# Shaping a nanobody against a Polaribacter DUF4402 protein

The target was a DUF4402 domain-containing protein from Polaribacter.

Target sequence: MIVGFTFPIIAQSGSTVNATTANASLLVAMSLSEIAPLNFGSSLLSNTSGGTVILPSNSTTRGYTGGVVNSAATPAPAVAAYSVSGTGLETYVLVLPAITTVSHTSVYSGVNTMNITAMTARFNGAVADSKTSTLTSEGKDSFTLGGTLNVQENQIGGQYSGTFQVSVDYN

Starting nanobody, numbered sequentially along the chain: DVQLVESGGGLVQPGGSLRLSCAASESTLSDDDIAWYRQGPGEQRELVAVIFSIGTLLYADSVKGRFTISRDNAKNMVYLLMSNLRPEDTAVYYCNRGSNAPWGQGTQVTVSS

In silico complex, binder last:
Amino acid sequence: MIVGFTFPIIAQSGSTVNATTANASLLVAMSLSEIAPLNFGSSLLSNTSGGTVILPSNSTTRGYTGGVVNSAATPAPAVAAYSVSGTGLETYVLVLPAITTVSHTSVYSGVNTMNITAMTARFNGAVADSKTSTLTSEGKDSFTLGGTLNVQENQIGGQYSGTFQVSVDYN
Amino acid sequence: DVQLVESGGGLVQPGGSLRLSCAASESTLSDDDIAWYRQGPGEQRELVAVIFSIGTLLYADSVKGRFTISRDNAKNMVYLLMSNLRPEDTAVYYCNRGSNAPWGQGTQVTVSS
């Protein structure tokens, strides 16, 4: 059964078998709750060439390429965090967009967008990033998200915002 | 969804401590993910700490080692113990089941000499 959020979407005649096994499988609809949004924090443009800000799925220690470097200014970086509920011990898949666009909050022309790519997830207790997980016997799980913010040549400084869809589905 | 009630805020000197409390009147907290958030003047609300129902804790880097989130199931409470407070911790603090659940009024923490 597939459940999406922020998003935010159911025998014959003339023959007899005396001991047919009947089986059923019922799945509780999955629930996905956002605990915290994704925040790449503040970064400093050291030149006009652009670069990347890489936020690991389970750490706020950012990686950088190109003309973008670390800044201690506010806001601080934060991984996105989610909680999941569903049928206990069932496996599920996490679906993330390949590209998410964030836009400058006050400048509406020029180099005023950036793309987030290469989103990664870390599920509770996992030793590696994955896009699949298994609910506990209580039907619970959690995960955090990171990604790569792609800063263009001559990117306009300031605040950027955007939205993306996160979905979970049973396998 | 029923909003949660925050309490325990106040004025404290830098380096001081406060314990914030999160209560629910009509539901148990023991099976829920409960998070503390804060919003400083002119800032967006940000995550401070989470206690997941599966027992895992998550802290914002700015509070790691200073703040402790905990759950007392007998009292149906979640707490945020704040130690070694700094002026930048000044904010209205909220507890909630997630960023899209109904928000309470919050409790003001002011760190000032």

The effects on binding described here may be plausible, but they and the structures behind them were computed, not measured.

## CDR2 and its neighbouring loops

The first step, Phe52Tyr/Asn100Tyr in the nanobody, left predicted binding about the same. Phe52 in CDR2 had rested against target Ser83 and Ser142, and tyrosine kept only the latter contact. In CDR3, Tyr100 leaned on target Glu34, which asparagine had only grazed, while binder Ser99 gained a hydrogen bond to the backbone of target Ile35. Gains and losses may have cancelled. The starting design remained the parent, the best design so far and the basis for the next step.

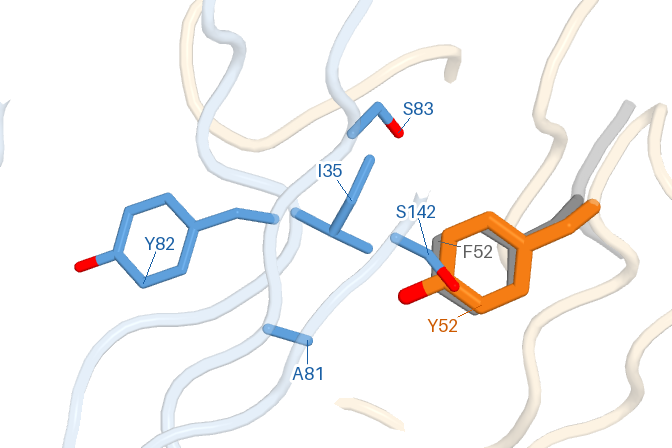
Phe52Tyr, with the old side chain in gray, the new one in orange, and target Ile35, Ala81, Tyr82, Ser83 and Ser142 in blue. Here and below, any dashes link polar atoms that lie close in one sampled model; the text follows the consensus of the predictions, so the two can differ.

Leu29Ile/Ala101Gly was predicted to improve binding and became the parent. Neither position, in CDR1 and CDR3 respectively, touched the target steadily before or after, although binder Phe52 gained a hydrophobic contact with target Ile35. The loops may have settled differently, but the contacts did not reveal which replacement mattered.

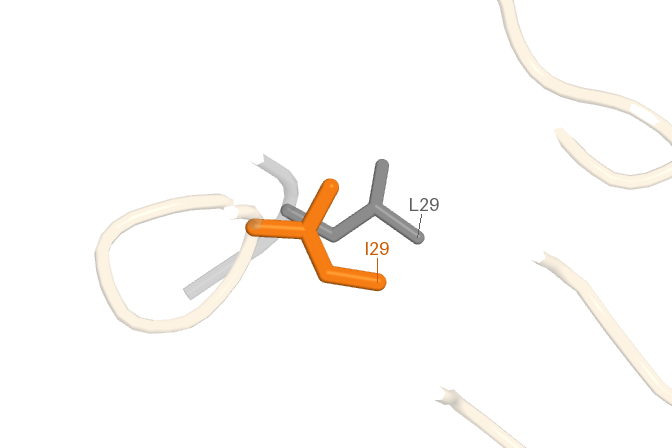
Leu29Ile, with no target residue near enough to be drawn.

Asp31Ser/Ser53Arg came out far behind in the prediction and was dropped. Asp31 in CDR1 and Ser53 in CDR2 had both brushed target Lys140. The variant could not be placed reliably on the target, so its contacts were unknown. Removing a negative charge and adding a bulky positive one near a lysine may have been unfavorable.

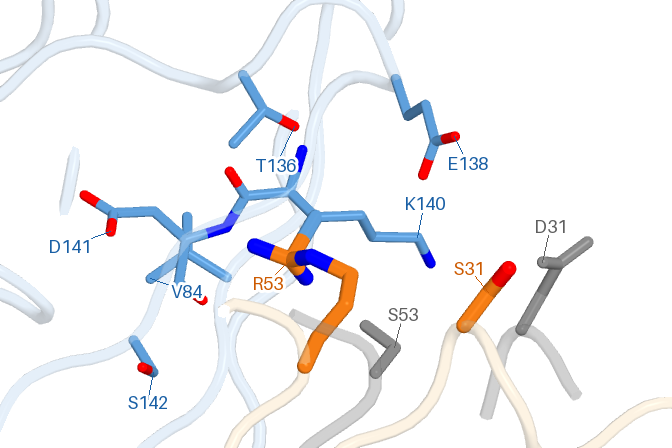
Asp31Ser/Ser53Arg near target Glu138, Lys140, Asp141 and Ser142.

Phe52Asp/Gly98Leu was expected to reduce affinity sharply, so the parent stood. Phe52 had lain across target Ile35, Ser83 and Ser142, while Gly98 in CDR3 had skimmed target Ser33, Glu34 and Ile35. No dependable arrangement emerged for the variant. Aspartate would put a charge, costly to bury, where a flat nonpolar ring had been, and leucine might crowd the target strand.

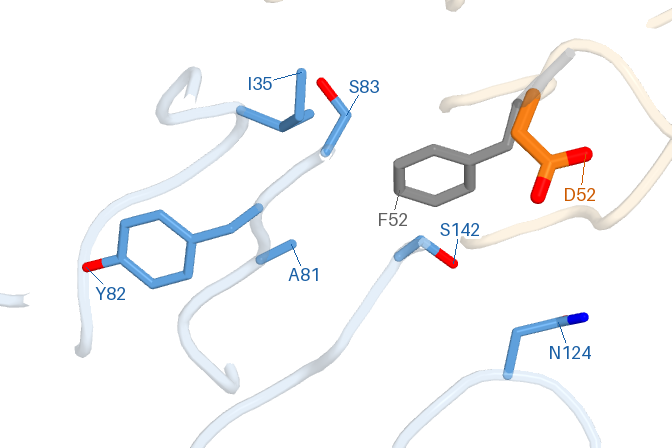
Phe52Asp laid onto the parent's pose, with target Ile35, Tyr82, Ser83 and Ser142.

Phe52Asp/Ser53Asn was a much poorer predicted binder, with no trustworthy placement, and was also discarded. Gly98 was intact this time, and Ser53 had made only a glancing contact with target Lys140. Loss of the Phe52 ring was therefore the likelier cause, although Phe52Asp was never tried alone.

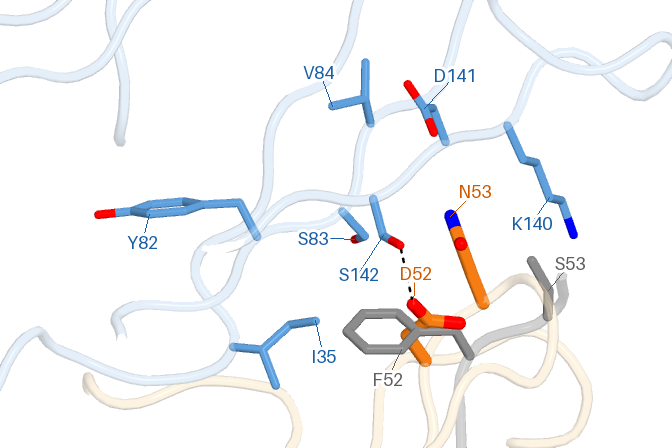
Phe52Asp/Ser53Asn beside target Ile35, Ser83, Lys140 and Ser142.

Ile54Asn/Arg97Leu was predicted to impair binding and was not kept. Ile54 in CDR2 had nestled against target Asn124, Lys140 and Asp141, whereas asparagine offered only a hydrogen bond to that Asn124. Arg97 in CDR3 had lightly touched target Ser33 and Ile35, and leucine reached only the former. Elsewhere, binder Asp32 gained a salt bridge to target Lys140 and binder Thr56 settled against target Asn124, but Phe52 lost its contact with target Ser83. The new interactions apparently did not repay the lost packing.

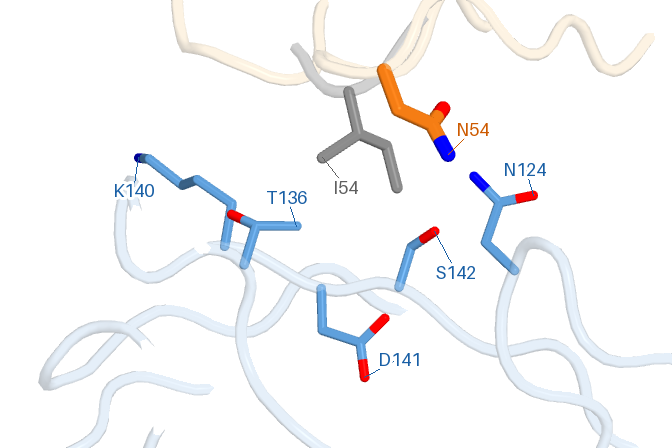
Ile54Asn among target Asn124, Thr136, Lys140, Asp141 and Ser142.

## The target's Glu34 strand and Asn124 loop

With Gly98Asn/Ser99Trp, the design fell far behind in the prediction, and the parent was retained. Ser99 had been hydrogen-bonded to both the backbone and the side chain of target Glu34, including a backbone-to-backbone bond like those between β-strands. The variant's position was uncertain. Such pairing needs the chains to lie close, and larger side chains here may have prevented that.

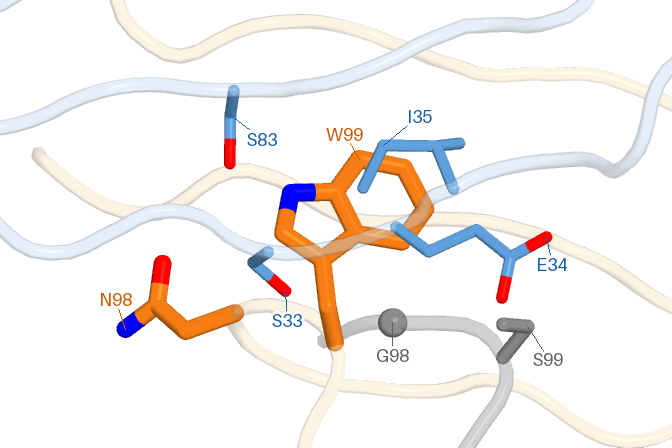
Gly98Asn/Ser99Trp laid onto the parent's pose, with target Ser33, Glu34, Ile35 and Ser83.

Asp31Ser/Thr56Ile was predicted to destabilize the complex severely and was set aside. Thr56 in CDR2 had formed a hydrogen bond with target Asn124, something an isoleucine side chain cannot do. That offered a reasonable explanation, but the variant had no reliable structure. Asp31Ser, near target Lys140, had also now featured in two large setbacks and could have shared the blame.

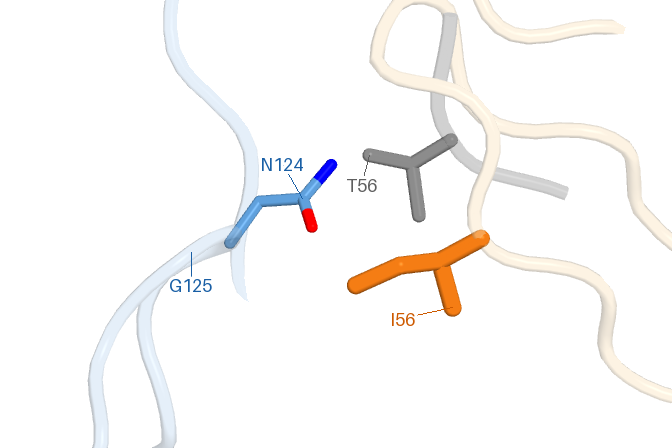
Thr56Ile next to target Asn124 and Gly125.

Asp31Leu/Ser99Ile was expected to enhance affinity, and both replacements passed into the parent. Ile99 preserved the backbone pairing with target Glu34 and lay against that residue, giving up serine's other hydrogen bonds. Glutamate has a nonpolar stem beneath its charged tip, so it can suit an aliphatic neighbour.

Leu31 had no lasting contact with the target, but binder Asp32 now formed a salt bridge with target Lys140, and binder Asp33 added close contact with target Ser83. Neither replacement could be credited alone, yet the step showed that the modelled complex needed neither the charge of Asp31 nor the hydroxyl of Ser99.

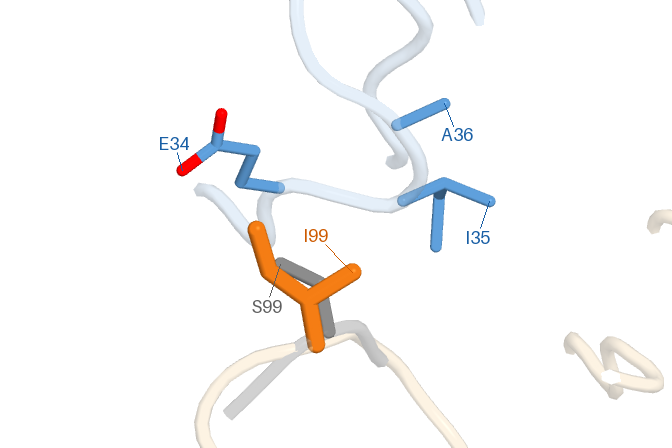
Ser99Ile alongside target Glu34, Ile35 and Ala36.

## Target Ser83, Ser142 and their surroundings

Phe52Tyr/Ser53Asp made no real difference to predicted affinity, leaving the parent in place. Tyr52 kept the ring's contacts with target Ile35, Ser83 and Ser142 and added a hydrogen bond to the backbone of target Tyr82. Asp53, like serine, only grazed target Lys140, and binder Asn100 gained a hydrogen bond to target Glu34. Polar groups give up bonds to water when they pair, which may be why the additions brought no clear benefit.

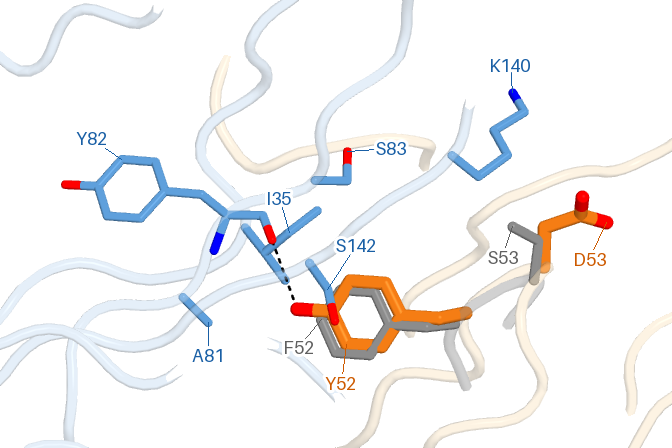
Phe52Tyr/Ser53Asp with target Ile35, Tyr82, Ser83, Lys140 and Ser142.

The next step, Asp33Leu/Gly98Glu, gave a far poorer predicted binder and was not carried forward. Asp33 in CDR1 had sat against target Ser83 and hydrogen-bonded to it. How the variant would sit was unresolved, but leucine's side chain could not supply that bond, and Glu98 would bring bulk and negative charge close to target Glu34.

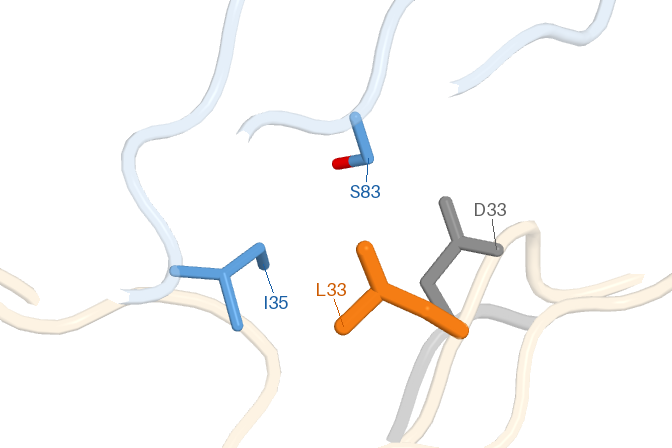
Asp33Leu laid onto the parent's pose, with target Ile35 and Ser83.

## CDR3 and the contacts around target Asn124

Gly98Met/Ile99Glu was predicted to impair binding greatly, so the parent held. No convincing complex emerged. Where Ile99 had lain against target Glu34, a glutamate would face a like charge, and methionine might not fit where glycine had skirted the strand.

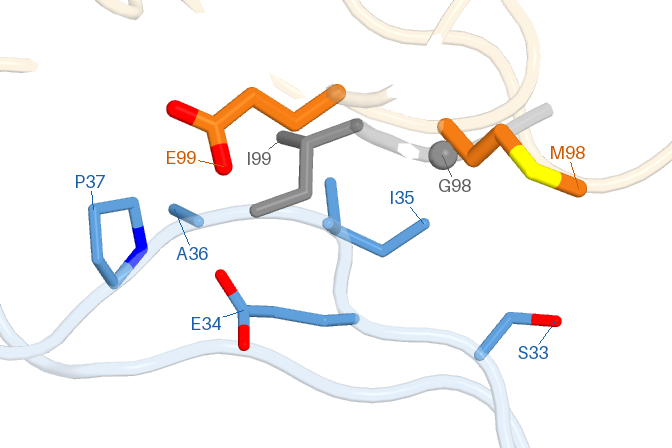
Gly98Met/Ile99Glu along target Ser33, Glu34, Ile35, Ala36 and Pro37.

Asp32Tyr/Thr56Asn came out ahead in the prediction and became the parent. Asn56 kept threonine's hydrogen bond to target Asn124, pressed against that residue, and also bonded to target Ser142. An amide can both donate and accept hydrogen bonds, which plausibly let it bridge these polar partners. Framework Leu47 of the binder also gained contact with target Ile35.

Tyr32 in CDR1 made no steady contact, so the salt bridge to target Lys140 disappeared, and binder Asp33 retained only its hydrogen bond to target Ser83. The contacts pointed to Asn56 as the source of the gain, though it was not tested separately.

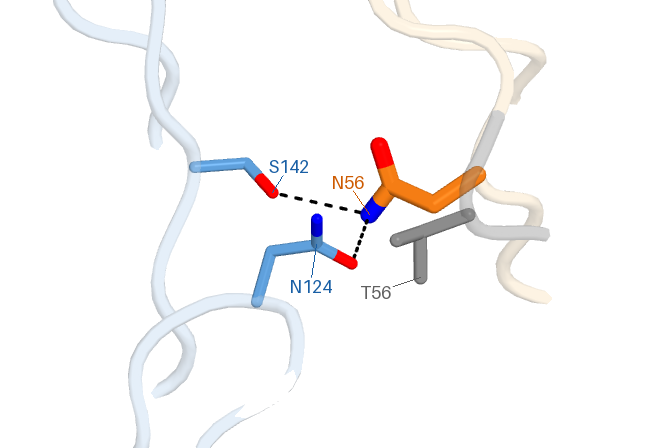
Thr56Asn with target Asn124 and Ser142.

Gly98Lys/Ile99Lys was expected to reduce affinity steeply and was rejected. Lysines might seem natural partners for target Glu34, yet the variant found no well-defined place on the target. Any attraction was perhaps outweighed by crowding at binder position 98 or by losing the fit of Ile99 against the strand.

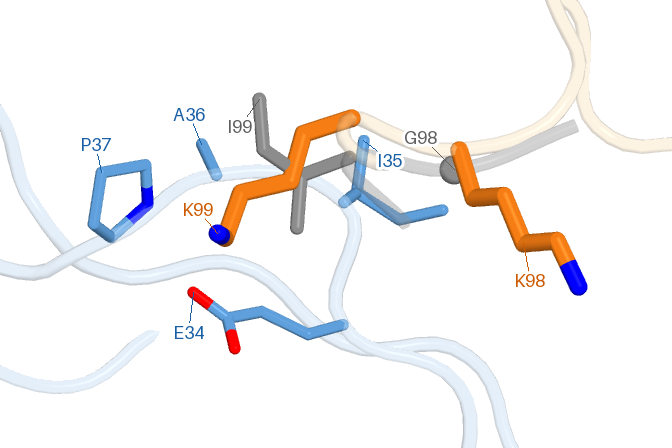
Gly98Lys/Ile99Lys beside target Glu34, Ile35, Ala36 and Pro37.

Asn56His/Gly98Phe was predicted to destabilize the complex strongly, and the parent stayed. The new contacts could not be read with confidence. Histidine's ring may have been unable to copy the amide's bridge between target Asn124 and Ser142, and phenylalanine may have lacked room beside target Glu34 and Ile35.

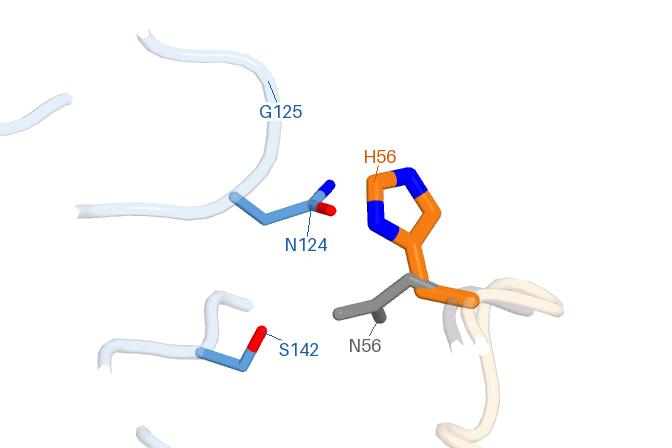
Asn56His laid onto the parent's pose, with target Asn124, Gly125 and Ser142.

## The whole interface

The best design carried Leu29Ile/Asp31Leu/Asp32Tyr/Thr56Asn/Ser99Ile/Ala101Gly. It was a far better predicted binder than the starting nanobody, and its interface was modelled with confidence.

Final sequence: DVQLVESGGGLVQPGGSLRLSCAASESTISLYDIAWYRQGPGEQRELVAVIFSIGNLLYADSVKGRFTISRDNAKNMVYLLMSNLRPEDTAVYYCNRGINGPWGQGTQVTVSS

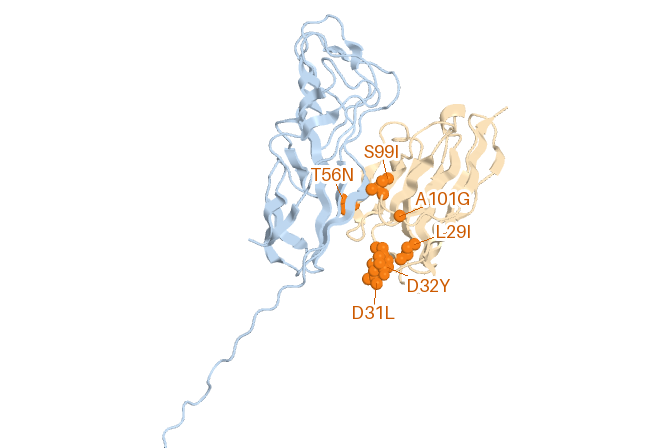
The final complex, with the target in pale blue, the binder in pale orange, and side chains that differ from the start as orange spheres.

The predictions favored a CDR2 that combined nonpolar packing with well-placed polar groups. That meant an aromatic ring, phenylalanine or tyrosine, at 52 over target Ile35, Ser83 and Ser142; isoleucine at 54 against target Asn124, Lys140 and Asp141; and asparagine at 56 linking target Asn124 and Ser142. In CDR3 they favored glycine at 98, followed by an uncharged, moderately sized residue such as Ile99 with its backbone paired to target Glu34.

Binder Asp33 contributed a hydrogen bond to target Ser83. The framework, which was never varied, supplied the rest: Tyr37 bonded to the backbone of target Ile35, Leu47 and Val50 lay against that same residue, Leu47 also reached target Ala36, and Asp61 bonded to target Thr60.

Because replacements came in pairs, the warnings remained inferences. The predictions disfavored aspartate at binder position 52, arginine at 53, asparagine at 54, leucine at 33, isoleucine or histidine at 56, and charged or very large residues at 99. Most consistently, they went against every design that put a side chain in place of Gly98.